Mutations in an antibody Fv designed against a mycobacterial DUF732 domain-containing protein

Target sequence: MANVEEHTQGFLVEWYGPQAPTNSIGDVVDRLNNSAASASTDGKQVRLLTAMGVPADDYAFGVFAAESAALVAQVCQDAGDPAQRISSAVGWMRSRDC

Starting Fv: VH: EVQLVESGGGLVQPGGSLRLSCAASEFTVDDYLMSWVRQAPGKGLEWVSVILETGTTYYADSVKGRFTISRDSSKNTLYLQMNSLRAEDTAVYYCARLLKSNAFEYWGQGTLVTVSS VL: DIQMTQPPSPLFASVGDRVTITCRASQSVKKWVAWYQQKPGKAPKLLIYKASTLQSGVPSRFSGSGSETEFTLTISSLQPDDFATYYCQQGNSYPWTFGQGTKVEIK

Backbone model:
Amino acid sequence: MANVEEHTQGFLVEWYGPQAPTNSIGDVVDRLNNSAASASTDGKQVRLLTAMGVPADDYAFGVFAAESAALVAQVCQDAGDPAQRISSAVGWMRSRDC
Amino acid sequence: EVQLVESGGGLVQPGGSLRLSCAASEFTVDDYLMSWVRQAPGKGLEWVSVILETGTTYYADSVKGRFTISRDSSKNTLYLQMNSLRAEDTAVYYCARLLKSNAFEYWGQGTLVTVSS
Amino acid sequence: DIQMTQPPSPLFASVGDRVTITCRASQSVKKWVAWYQQKPGKAPKLLIYKASTLQSGVPSRFSGSGSETEFTLTISSLQPDDFATYYCQQGNSYPWTFGQGTKVEIK
């Protein structure tokens, strides 16, 4: 049986400027987790790995493991927090041994 | 230098359709917020629509359901499809590239749309 | 919708004057205000964004200030090239909105 993480990539999601939820990142995380859970119930491979607000830069980001950027965009849209930029990302957060 | 060149304006009857184009150079349209802003003759500026880097779109209430913003990556071009045109849509239409602050950094020269019987 | 209100036009001034144009938002737009200059037959030109950040290539005699609901564009010493119409714009909330414009005319 294929491992879910073998079929997923890392994606960086960004919110910037007026739309950045720097003071409410926890609420955004909750909405994103709920949206990702709903998509996973439908058999789609997506989960939020981490998120952070950077108030001084009017900036926030989230990192997803997902099948595609399109799925990440849909998850963010459904959460009510549409992504402003999505980039392919690589890093050590893919491993459970981190 | 960054350039934005609008085209496709002209005279059209009420209820007609028109598609505006905005050819971009020195940057990729998909990497920026891109927007249309219009100005009726002798009047102020009115925001029309924006497309985000992800393809998400927003519209002013006055055009919602009638206008569609889109882009074609292969041609590096932004579009505004205008349907069910009304006299009050008569304006110079500018395309613009935005800063992350939602300010309009670069503007094209504009293209005139006249909706008249 | 957030209304952006500028003082009535025209604003009469002479070369060398300090010119101040105010803009009021009907509700808080935080710092997310930009200012534009427009001359007849031309596209607008960005001067200031994020309330006080000067756009590259804009002369330093232009400055911006304010936050929340009240914003100001200042021209420290008006030059002949500065006779134009000036617009404020909020980018905080959709729909983004402009002030009606303030035309600076020769006294």

The site on this Mycobacterium protein comprised strand residues E14, Y16 and Q84 to I86, and loop residues G17 to Q19, D58, P82 and A83. Binder residues are labelled heavy or light, all others belong to the target, and numbering is sequential along each chain. Every structure and outcome described here was computed rather than measured.

Initially, heavy L33, E53 and K100 lay against Y16, heavy L52 against Q84, heavy T54 along A83 to R85, and heavy N102 against P18 and Q19. Light W32 covered G17, P18 and D58, and light K31 formed a salt bridge with D58. Each mutant was made from and compared with the running best, at first the starting Fv.

Heavy L52→Y with heavy T54→V improved predicted binding. In CDR-H2, the tyrosine rested on Q84 as the leucine had. The valine gave up threonine's hydrogen bond to the A83 backbone but reached I86 and formed a backbone-to-backbone bond with Q84, while heavy E53 gained contact with R85. A closer fit to this strand may explain the gain. Both mutations were kept.

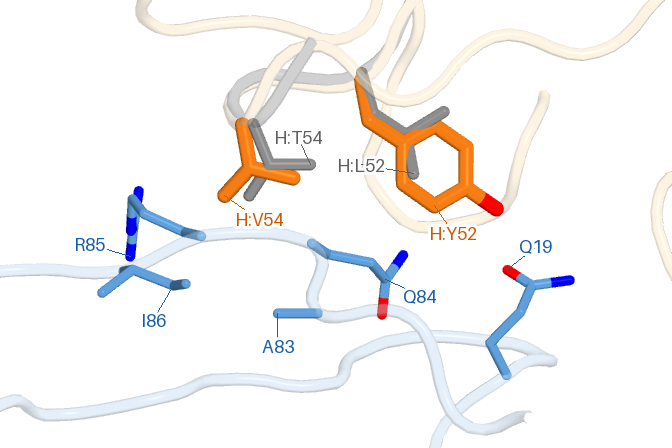
Heavy T54→V and L52→Y near target Q19 and A83 to I86, with old side chains gray, new ones orange and target residues blue. In every panel, a dashed line is a polar contact in that particular model; the text follows the consensus of the predictions, so the two can differ.

Heavy V54→S, light G91→A and light N92→Q together were expected to enhance affinity. The serine retained the backbone pairing and added hydrogen bonds to the A83 and Q84 backbone, which valine's side chain cannot make. Heavy T56 also bonded to A83. In CDR-L3, light A91 remained peripheral, while light Q92 gained a backbone hydrogen bond to Q19. All three were carried forward, their separate contributions unresolved.

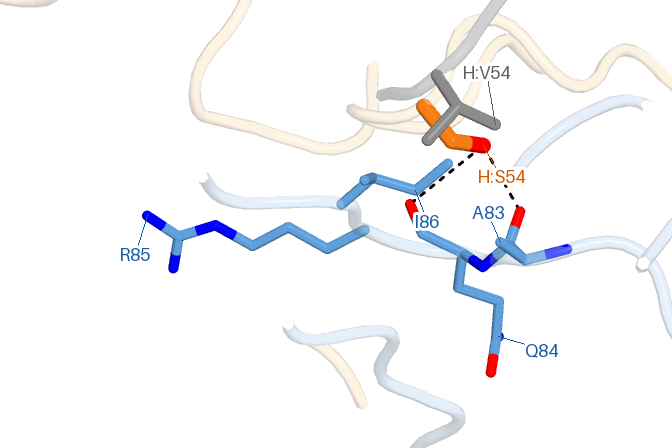
Heavy V54→S beside target A83, Q84, R85 and I86.

The calculation favored heavy L33→S with heavy E53→Q. In CDR-H1, the serine replaced nonpolar contact with a hydrogen bond to Y16. The glutamine relinquished glutamate's bond to Y16 and instead bonded to the I86 backbone, plausibly because an amide can donate hydrogen bonds. The heavy D31 backbone also engaged R85. This mutant became the running best.

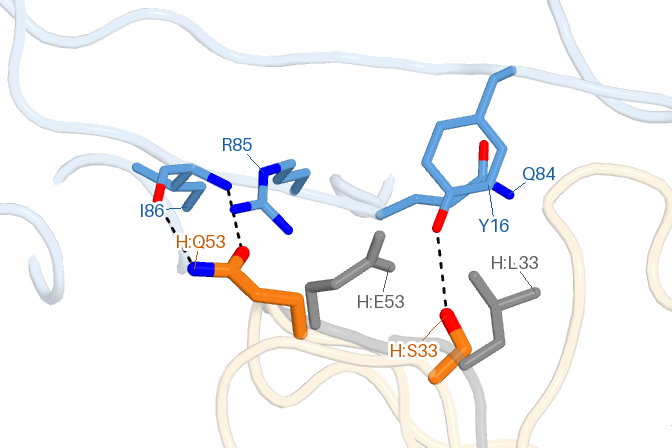
Heavy E53→Q and L33→S with target Y16, Q84, R85 and I86.

Heavy Y52→Q with heavy N102→V greatly reduced predicted binding. The glutamine still touched Q84, but the valine in CDR-H3 could not reproduce asparagine's hydrogen bond to Q19. The bonds from heavy S33 to Y16 and from the heavy S54 side chain to Q84 also disappeared. Losing either the aromatic ring or the amide could have loosened the interface.

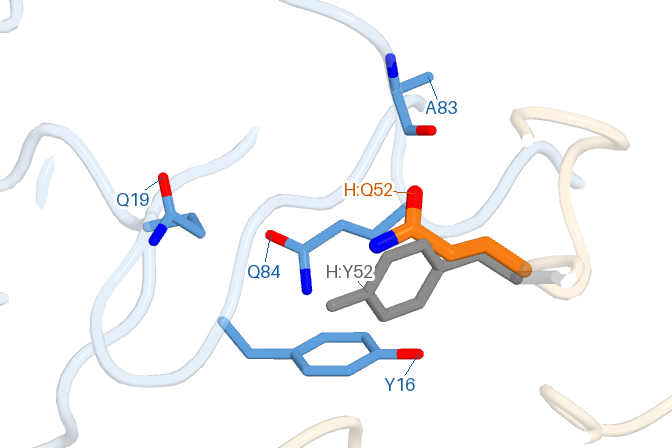
Heavy Y52→Q near target Y16, Q19, A83 and Q84.

Heavy K100→R and S101→T left predicted binding essentially unchanged and were not kept. Like the lysine, the arginine lay on Y16. It added a salt bridge to E14 but approached the positive R85, so attraction and repulsion may have cancelled. Heavy residue 101 only grazed P18 in either form.

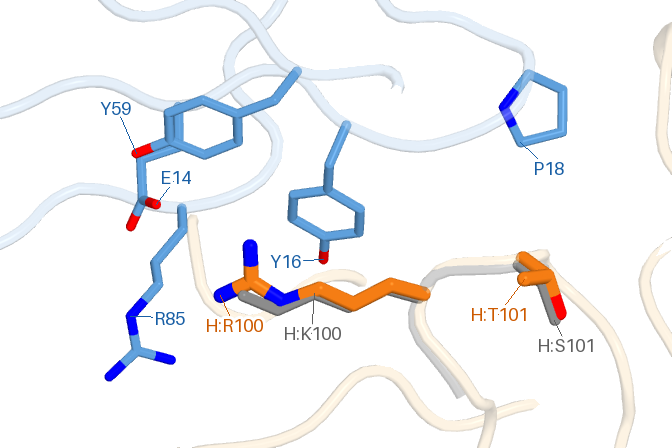
Heavy K100→R and S101→T among target E14, Y16, P18, Y59 and R85.

The mutant carrying heavy Q53→F and K100→I was expected to be a much weaker binder. The phenylalanine still lay against R85 and the isoleucine against Y16, but heavy residue 53 lost its bonds to Q84 and I86. Hydrogen bonds from heavy D31, S33 and S54 went too, suggesting that nonpolar contact could not replace this polar network.

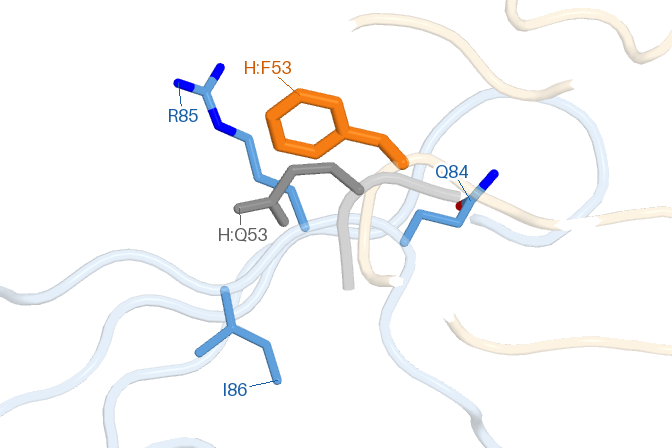
Heavy Q53→F beside target Q84, R85 and I86.

Heavy S33→R with light Y94→R was predicted to destabilize the complex severely. The heavy-chain arginine touched Y16 without serine's hydrogen bond, and the light-chain arginine lost tyrosine's contact with Q19. Heavy D31 and Q53 let go of R85 and I86, respectively, perhaps because the long side chain at heavy 33 displaced its neighbours.

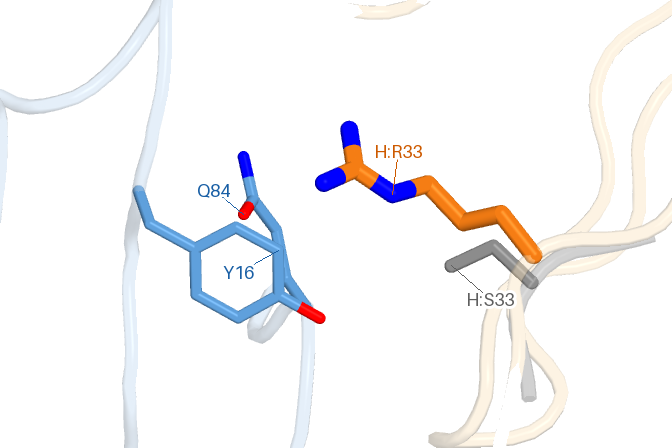
Heavy S33→R with target Y16 and Q84.

Heavy T56→V with light Q92→D made little difference to predicted binding, and the running best stood. The valine, shaped like threonine but lacking its hydroxyl, stayed on P82 and lost the hydrogen bond to A83. The aspartate lost the backbone bond to Q19. Both bonds therefore appeared dispensable.

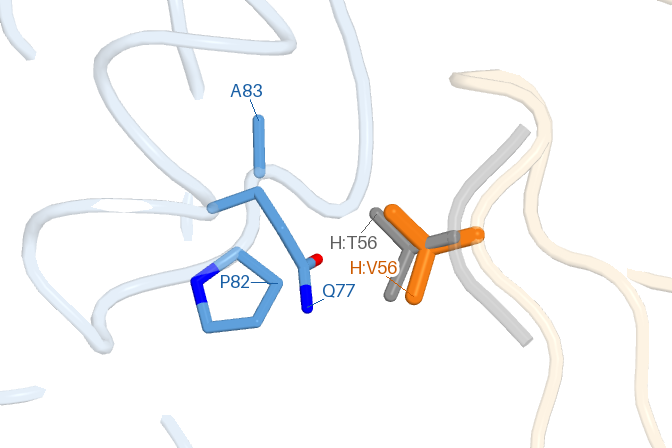
Heavy T56→V near target Q77, P82 and A83.

Heavy Q53→D with light W32→D was strongly disfavored by the calculation. No reliable binding arrangement emerged, so new contacts could not be assigned. Aspartate is shorter than the glutamine that had reached I86, and on the light chain it replaced a broad ring covering G17 and P18 with a negative charge that might repel D58. Either change could have been responsible.

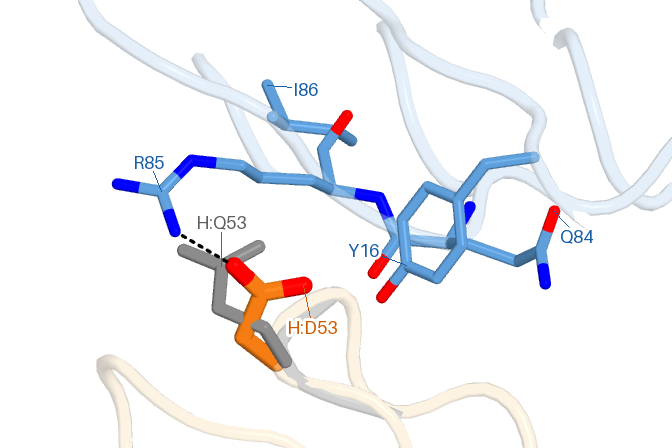
Heavy Q53→D with target Y16, Q84, R85 and I86.

Heavy Y52→N and S54→G were expected to reduce affinity sharply. The asparagine made no stable contact where tyrosine had met Q84. The glycine kept the backbone pairing with Q84 but none of serine's other interactions, and heavy Q53 exchanged its bond to I86 for one to Y16. The smaller residues probably left CDR-H2 poorly supported.

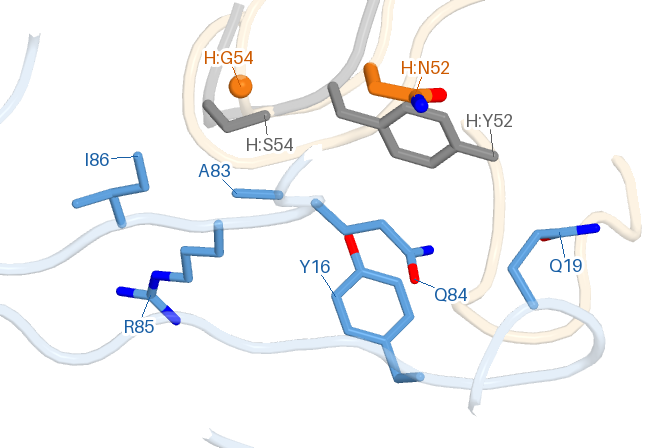
Heavy S54→G and Y52→N near target Y16, Q19 and A83 to I86.

With heavy D31→E and light Y94→F, predicted binding was about the same, and neither was adopted. Heavy residue 31 bonded to R85 through its backbone, which plausibly explains why a longer side chain was tolerated. The phenylalanine touched Q19 more lightly than tyrosine had, at no evident cost.

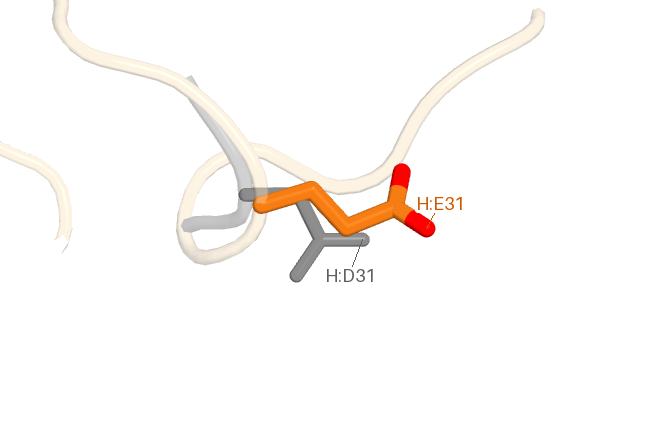
Heavy D31→E, with no target residue close enough to be drawn.

Heavy Y52→H with heavy S54→P markedly reduced predicted binding. The smaller histidine ring scarcely reached Q84. The proline still lay along A83 to I86, but it has neither a hydroxyl nor a backbone NH, and all of serine's hydrogen bonds vanished. Heavy Q53 also lost its pairing with Q84, consistent with disruption along the strand.

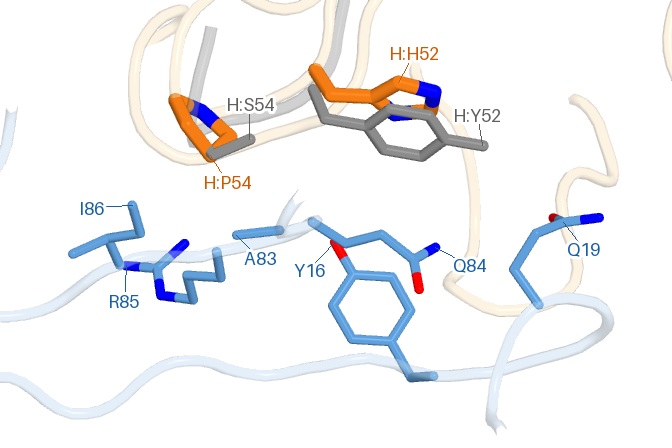
Heavy S54→P and Y52→H near target Y16, Q19 and A83 to I86.

The calculation strongly disfavored heavy S33→K with heavy S101→R. The lysine touched Y16 but hydrogen-bonded to Q84 instead. The arginine, replacing a peripheral serine, reached the D57 backbone, and light K50 gained a salt bridge with D58. These additions apparently could not offset the bonds lost from heavy D31, Q53 and S54, a pattern resembling that seen with arginine at heavy 33.

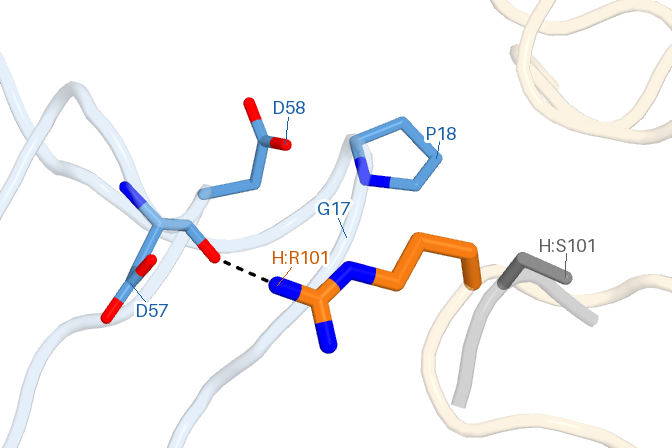
Heavy S101→R near target G17, P18, D57 and D58.

Combining heavy S54→L, light Q92→V and light S93→R gave a much weaker predicted binder. The valine preserved the backbone bond to Q19, and the arginine lost only a marginal contact there. The leucine covered the same residues as serine without any of its hydrogen bonds, and heavy D31, S33 and Q53 each lost one. Crowding at heavy 54 seemed the likeliest cause.

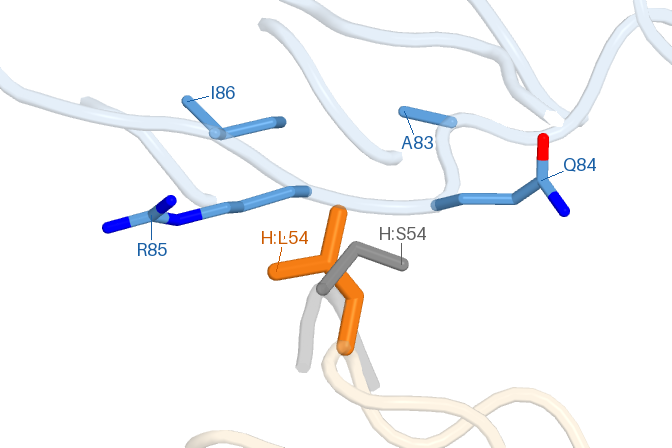
Heavy S54→L beside target A83, Q84, R85 and I86.

Heavy S54→A with light A91→H reduced predicted binding. The alanine kept serine's packing and backbone pairing but lacked the hydroxyl bonds to A83 and Q84. Its small size may explain why the loss was milder than in the leucine mutant. The histidine only brushed P18, yet heavy N102 and light Y94 both lost hold of Q19, so the light-chain mutation may also have contributed.

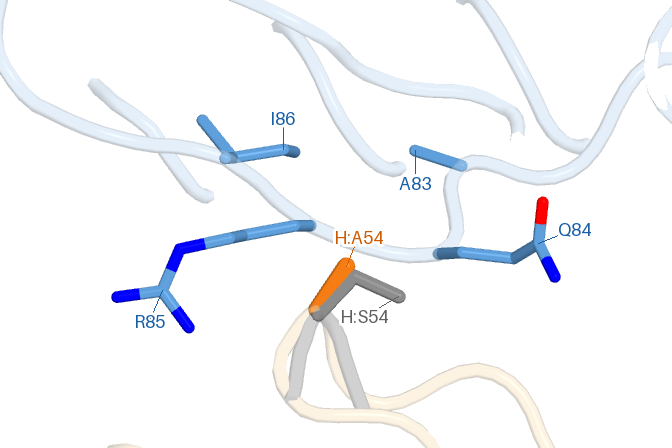
Heavy S54→A beside target A83, Q84, R85 and I86.

Heavy S33→A, heavy Q53→K and light Y94→S were predicted to destabilize the complex greatly. The alanine lost Y16 and the serine lost Q19. The lysine forfeited glutamine's bonds to Q84 and I86 and placed a positive charge beside R85, where repulsion was likely. A new hydrogen bond from heavy Y52 to Q19 did not appear to compensate.

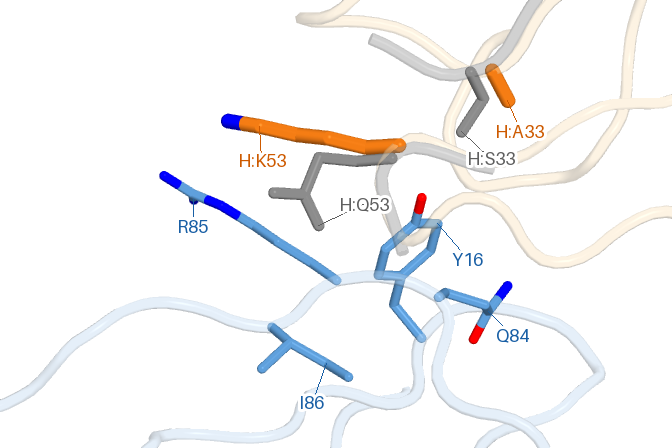
Heavy Q53→K and S33→A with target Y16, Q84, R85 and I86.

The best design overall was the third mutant, carrying heavy L33→S, L52→Y, E53→Q and T54→S and light G91→A and N92→Q. Its predicted binding was far better than that of the starting Fv, and its interface was modelled with confidence.

Final Fv: VH: EVQLVESGGGLVQPGGSLRLSCAASEFTVDDYSMSWVRQAPGKGLEWVSVIYQSGTTYYADSVKGRFTISRDSSKNTLYLQMNSLRAEDTAVYYCARLLKSNAFEYWGQGTLVTVSS VL: DIQMTQPPSPLFASVGDRVTITCRASQSVKKWVAWYQQKPGKAPKLLIYKASTLQSGVPSRFSGSGSETEFTLTISSLQPDDFATYYCQQAQSYPWTFGQGTKVEIK

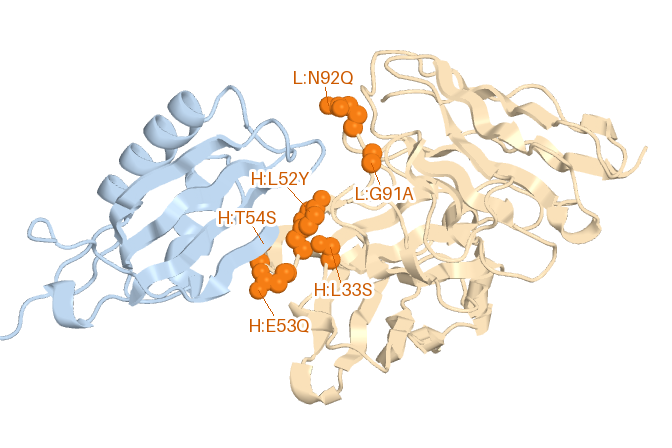
The final complex, with the target pale blue, the binder pale orange and side chains that differ from the start as orange spheres.

Because mutations were made in groups, preferences at single positions remain inferences. The predictions favored a CDR-H2 hydrogen-bonded to the backbone of A83 to I86, with a large aromatic tyrosine at heavy 52, a neutral glutamine at heavy 53 and a small, hydroxyl-bearing serine at heavy 54. They also favored serine at heavy 33 and a long basic residue at heavy 100 against Y16. Around G17 to Q19 and D58, the favored design retained heavy N102, light K31 and light W32, with an aromatic ring at light 94. Heavy 31 and 56 and light 92 tolerated substitution. The calculations argued against long basic residues at heavy 33, smaller polar residues at heavy 52, phenylalanine, aspartate or lysine at heavy 53, and glycine, proline, leucine or, less strongly, alanine at heavy 54.